Mutating a nanobody against an FHA domain

The surface this nanobody covers on an FHA domain-containing protein from Inquilinus sp. consists of several strands and adjoining loops, with a hydrophobic patch flanked by charged residues. Every structure and binding outcome here comes from computation, and nothing has been measured.

Target sequence: MGDRVQSIVIGRDERCDLIISSYFASRRHAVVEKRRDRFILTDESSNGTFVVPRQSAEIYLKRESLPLIGRGTISLGAAPGGDDAHTIDYAIGPPD

Starting nanobody: EVQLVESGGGLVQAGGSLRLSCVASGIDIRYHLMAWYRQPPGNERDWVATIYLYFTLYADSVKGRFTVSRDNAKNTLYLQMNSLEPEDTATYYCWDKKYNIWGQGTLVTVSS

A model of the two together, with the target as the first chain:
Amino acid sequence: MGDRVQSIVIGRDERCDLIISSYFASRRHAVVEKRRDRFILTDESSNGTFVVPRQSAEIYLKRESLPLIGRGTISLGAAPGGDDAHTIDYAIGPPD
Amino acid sequence: EVQLVESGGGLVQAGGSLRLSCVASGIDIRYHLMAWYRQPPGNERDWVATIYLYFTLYADSVKGRFTVSRDNAKNTLYLQMNSLEPEDTATYYCWDKKYNIWGQGTLVTVSS
């Protein structure tokens, strides 16, 4: 009851919460879940997910999870910086 | 009746700014996952930005230029659009995940 997980499904499928029309993205590519006071990104894709936290090195996820902290970018199936890269900027602020 | 109504669109010169509003009625949007989408003329809807609690996400095409926010007292979602370019020309829609409802849209035209 009070432990229901809130999530954001990311992918090419029109039933996703965040629809990204990227050649390299899976239909259901990744999920961001709120667990207590943290947001956890989990890759579920064929091509993986690249995460670049601000002022940090690139992290590659293949069916792995990563807590999102602060700000950064997420790329679905392709490394950021290419012409065909579609990135998502994330930001986490204080609770309301 | 549950309803989302967008407003604030219009004609603006490139480099200009607009703030779009999405007023919700019949529901309280404080804890909802909500998003802005846009549909350029003759194209499909593209995702623009999402807000959920204190977590925000932005498409790469608008990063650094657009800001999504929510005013809980006014039950209103905002999209602040700065440094507008002609490529931002589209009908902008707000969306609520919980009820899977869309507003009717507000047209933004950016002239060069």

Numbering runs sequentially along each chain rather than following an antibody scheme. The nanobody's CDR2 loop pairs backbone to backbone with the target's strand around Asp89 and Ala91, while CDR3 reaches the target's Asp17. Each step mutates the working design, the best so far, and is compared with it. Mutated residues belong to the binder, and the partners they touch belong to the target.

1. Asparagine goes in place of Tyr52, a CDR2 residue resting on Gln6, Lys34 and Phe39. The mutation is computed to be strongly unfavorable. No reliable binding pose emerges, perhaps because a short polar side chain cannot cover the surface the ring does.

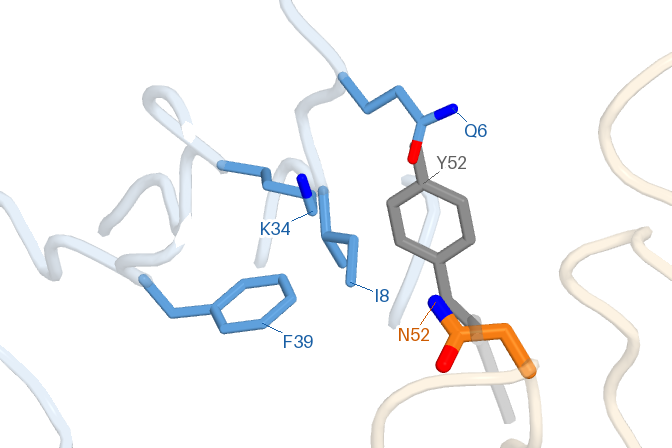
Asparagine in place of Tyr52 near Gln6, Lys34 and Phe39, with the old side chain gray, the new one orange and target residues blue. The close-ups each come from a single predicted structure, whose polar contacts are dashed; a bond that most other predictions lack is treated as absent in the text.

2. This step puts methionine in place of Leu33, which touches Ile8 from CDR1, and tyrosine in place of Phe55, which sits in CDR2 against Ile8, Val32, Phe39, Leu68, Tyr90 and Ile92. Together they are computed to be highly unfavorable, and the binder's placement becomes uncertain. A hydroxyl may suit that greasy pocket poorly, but this pair cannot assign blame.

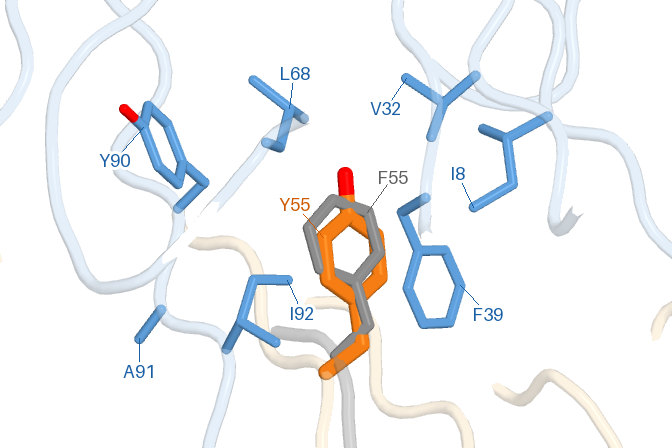
Tyrosine in place of Phe55, with Ile8, Val32, Phe39 and Ile92.

3. Tryptophan goes in place of both Tyr52, beside Gln6, Lys34 and Phe39, and Phe55, in the hydrophobic pocket. The result is computed to be very unfavorable. No dependable complex is modelled, and either double ring, or both, could be too bulky.

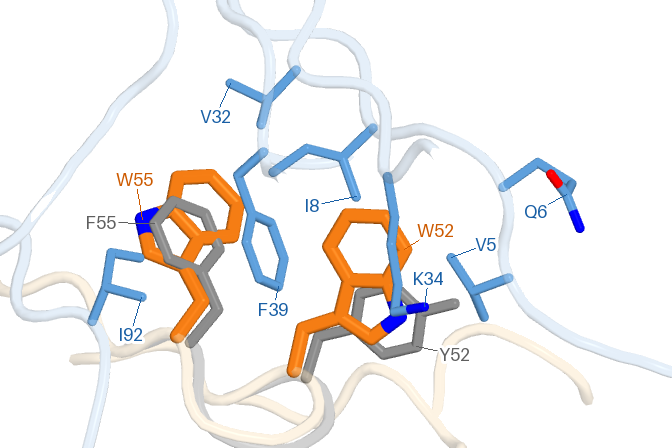
Tryptophans in place of Tyr52 and Phe55, around Ile8, Lys34 and Phe39.

4. Next comes proline in place of Thr56, whose backbone hydrogen-bonds to that of Ala91. This is computed to be strongly unfavorable, with no convincing pose. Proline lacks an amide hydrogen and restricts the backbone, so it probably disrupts the strand pairing.

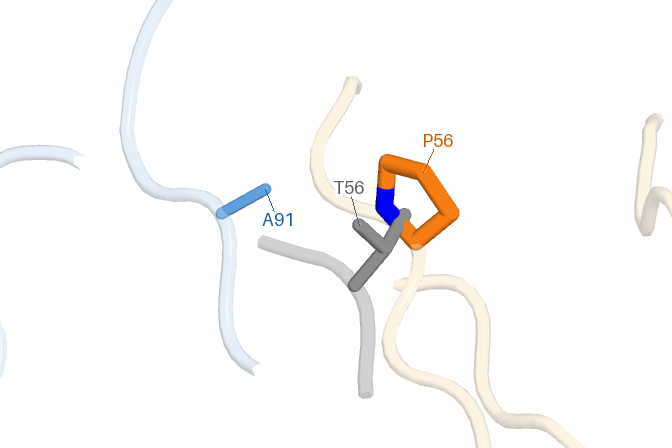
Proline in place of Thr56, next to Ala91.

5. Aspartate in place of Phe55 changes the residue nestled among Ile8, Val32, Phe39 and their neighbors. The swap is computed to be heavily unfavorable. The binder finds no clear position, plausibly because burying a charge among nonpolar groups is costly.

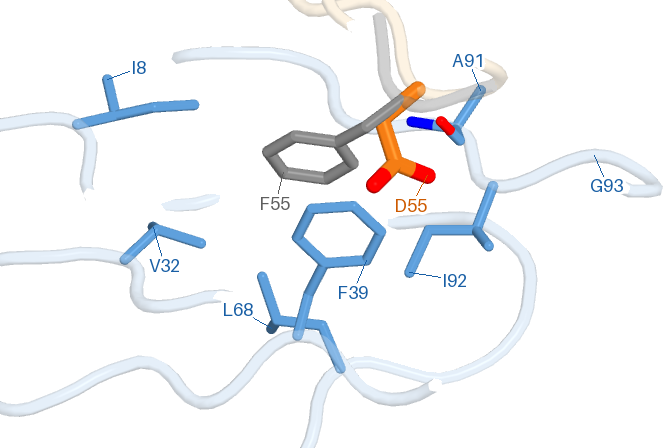
Aspartate in place of Phe55, overlaid on the earlier pose near Ile8, Val32 and Phe39.

6. Tryptophan goes in place of Tyr54, a CDR2 residue that lies against Gly93 and shares a backbone hydrogen bond with it. The mutation is computed to be roughly neutral, so tyrosine stays. Tryptophan keeps the bond and also reaches Lys34, Asp37, Phe39, Pro94 and Pro95. There seems to be room here, but extra contact alone brings no gain.

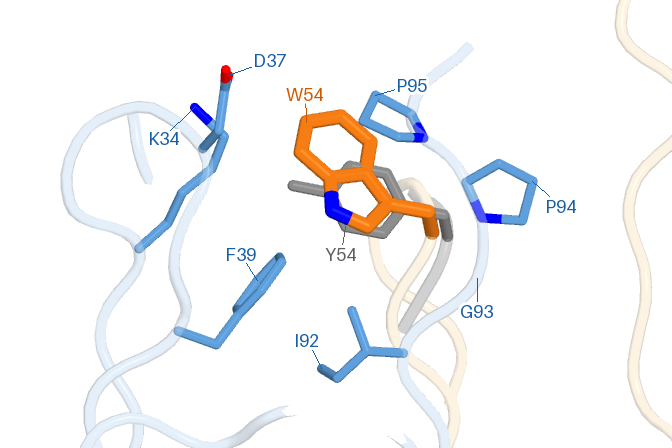
Tryptophan in place of Tyr54, with Phe39, Gly93, Pro94 and Pro95.

7. Tryptophan in place of Leu57 enlarges a CDR2 side chain that meets Ile8, Leu18, Ile88 and Tyr90. It is computed to be unfavorable. The binder adopts a different pose, with the ring on Leu18, Ile20 and Ile88, suggesting that it does not fit leucine's space.

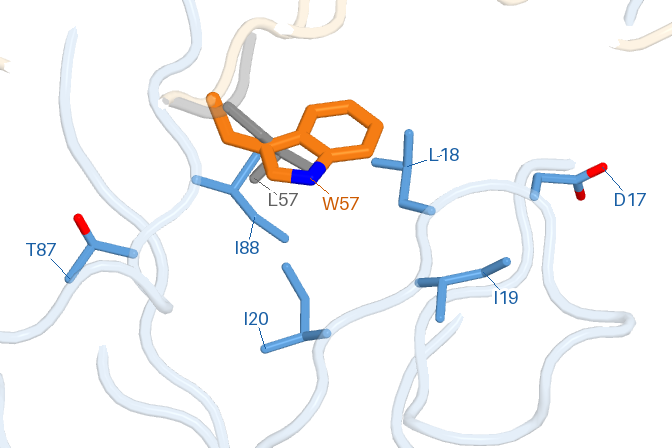
Tryptophan in place of Leu57 near Leu18, Ile20 and Ile88, with the old binder overlaid on the new pose.

8. Glutamate goes in place of Leu53, which leans on Lys34 from CDR2. This mutation is computed to be favorable and joins the working design. Glutamate keeps the contact and adds a salt bridge, so matching the lysine's positive charge is the likely benefit.

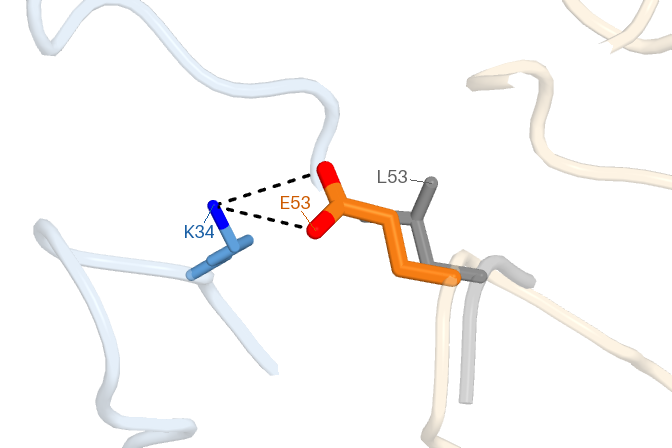
Glutamate in place of Leu53, beside Lys34.

9. Tyrosine in place of Phe55 returns, this time alone, in the pocket running from Ile8 to Ile92. It is computed to be sharply unfavorable, leaving no trustworthy pose. The added hydroxyl probably lacks room or a hydrogen-bond partner, and it could account for step 2 by itself.

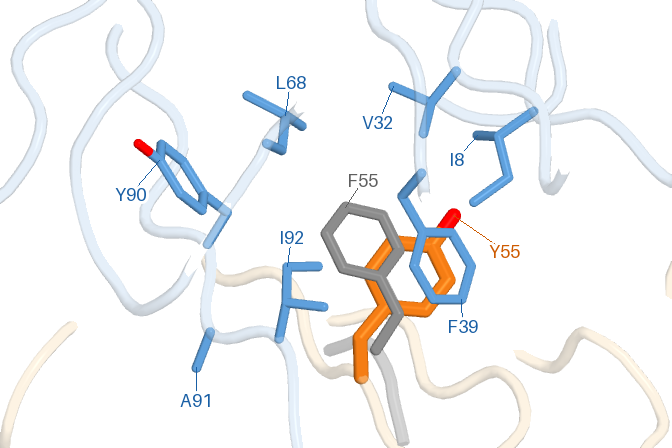
Tyrosine in place of Phe55, among Val32, Phe39, Leu68 and Tyr90.

10. In CDR3, arginine goes in place of Trp95, which lies against Asp17. The outcome is computed to be very unfavorable. Arginine only grazes Cys16 and Asp17, forming no salt bridge, and the binder's Leu57 loses Leu18. The broad ring apparently provides support that a flexible cation cannot.

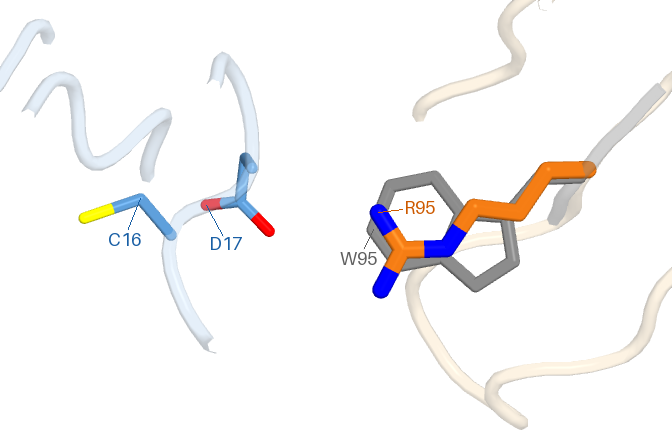
Arginine in place of Trp95, near Cys16 and Asp17.

11. Histidine goes in place of Tyr52, which in the working design touches Gln6, Ile8, Lys34 and Phe39, and serine in place of Leu57, which touches Ile8, Leu18, Ile88 and Tyr90. The pair is computed to be strongly unfavorable, and the pose is unresolved. Both mutations give up nonpolar surface, so either may be responsible.

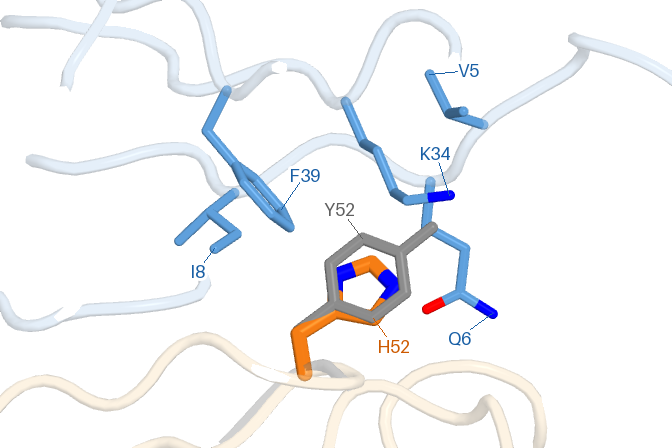
Histidine in place of Tyr52, overlaid on the earlier pose near Gln6, Ile8 and Phe39.

12. Tyrosine in place of Leu57 again probes the patch of Ile8, Leu18, Ile88 and Tyr90. This is computed to be highly unfavorable. The pose shifts as tyrosine meets Ile20 and hydrogen-bonds to His86. Some contacts form elsewhere, but the binder's Leu33 leaves Ile8 and its Trp47 leaves Leu18. As in step 7, an aromatic ring seems to push the binder out of place.

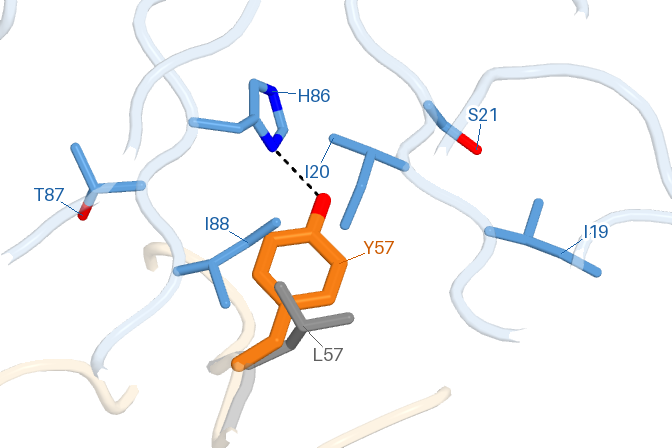
Tyrosine in place of Leu57 near Ile20 and His86, with the old binder overlaid on the new pose.

13. Arginine goes in place of both Tyr58, backbone-paired with Asp89, and Lys97, which forms a salt bridge with Asp17 and a hydrogen bond with the backbone of Ser7. The combination is computed to be unfavorable. Arg58 keeps the pairing and gains a salt bridge to Asp89, but sits near the target's Arg71. Arg97 holds Asp17 and touches Val5 but loses Ser7. Charge repulsion or the lost bond could explain the decline.

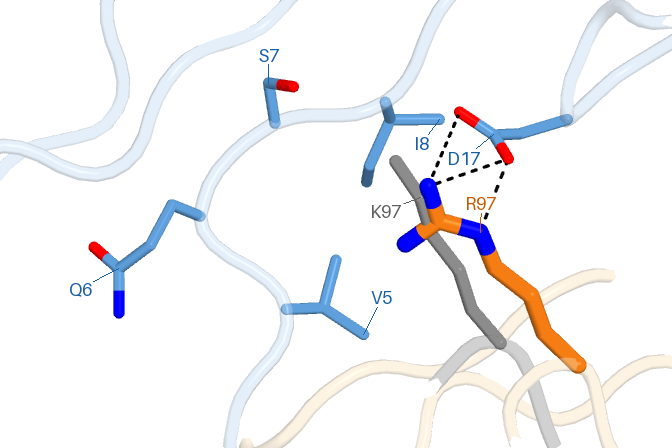
Arginine in place of Lys97, with Val5, Ser7 and Asp17.

14. Methionine goes in place of Tyr52, on Gln6, Ile8, Lys34 and Phe39, and asparagine in place of Tyr54, which now touches Phe39, Ile92 and Gly93 and bonds to the backbones of Asp37 and Gly93. The two are computed to be favorable, and both enter the working design. Met52 retains every neighbor but Lys34. Asn54 adds a side-chain hydrogen bond to the Gly93 backbone and meets Pro94 and Pro95, while the binder's Tyr31 gains a bond to Gln6. Flexible packing and the new bonds may all help, though neither mutation is tested alone.

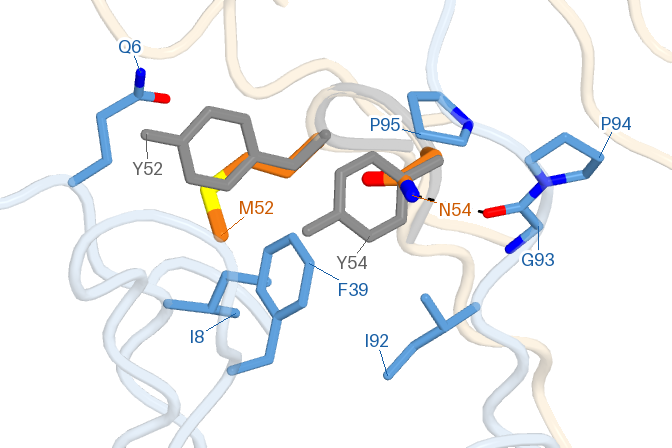
Methionine in place of Tyr52 and asparagine in place of Tyr54, with Gln6, Phe39 and Gly93.

15. Leucine in place of Asn54 alters the residue that bonds to Gly93 and touches Pro94 and Pro95. The mutation is computed to be unfavorable. The backbone pairing survives, but the side-chain bond and proline contacts go. Since the two residues are similar in size, asparagine's polar amide probably matters.

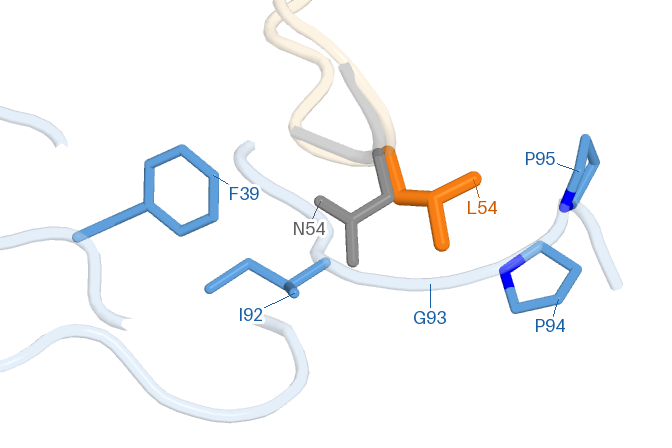
Leucine in place of Asn54, beside Gly93, Pro94 and Pro95.

16. Leucine goes in place of Phe55, still surrounded by Ile8, Val32, Phe39, Leu68, Tyr90 and Ile92. This is computed to be favorable, and the working design takes it. Leucine touches only Phe39; the binder's Asn54 gains Phe39 and its Leu57 loses Ile8. These contacts do not explain the improvement, although a smaller nonpolar group might ease crowding.

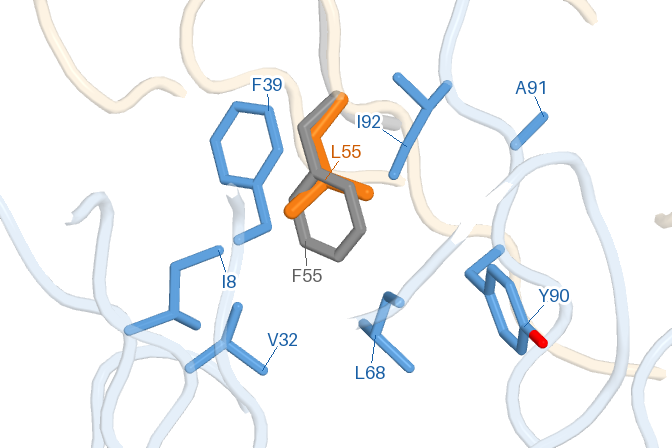
Leucine in place of Phe55, with Ile8, Val32, Phe39 and Ile92.

The best design overall carries Met52, Glu53, Asn54 and Leu55, all in CDR2. It is computed to be far more favorable than the start, with a confidently predicted interface.

Final nanobody: EVQLVESGGGLVQAGGSLRLSCVASGIDIRYHLMAWYRQPPGNERDWVATIMENLTLYADSVKGRFTVSRDNAKNTLYLQMNSLEPEDTATYYCWDKKYNIWGQGTLVTVSS

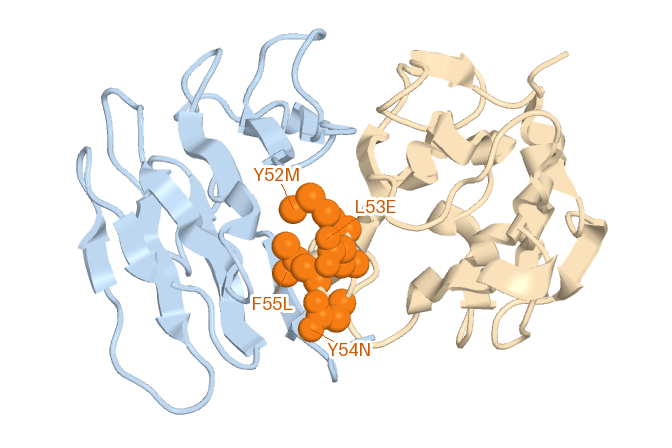
The final complex, with the target pale blue, the binder pale orange and side chains that differ from the start as orange spheres.

The predictions favor a binder whose positions 54, 56, 58 and 60 pair with the target's backbone at Gly93, Ala91, Asp89 and Thr87. Beside that strand, they favor nonpolar side chains of moderate size: leucine at binder position 55, facing Phe39, and at 57, facing Leu18, Ile88 and Tyr90. Position 52 accepts methionine or tyrosine over Gln6, Ile8 and Phe39. Around this core, the preferred design has glutamate at 53 for the target's Lys34, asparagine at 54 for Gly93, and tryptophan at 95 and lysine at 97 for Asp17. Its unmutated framework residues Tyr37, Trp47 and Lys63 add contacts with the target's Ile19, Leu18 and Asp89, respectively.

The predictions argue against proline at 56, a hydroxyl or negative charge at 55, aromatic rings at 57, asparagine at 52, leucine at 54 and arginine at 95. On this surface, well-matched size and polarity appear to count for more than added contact.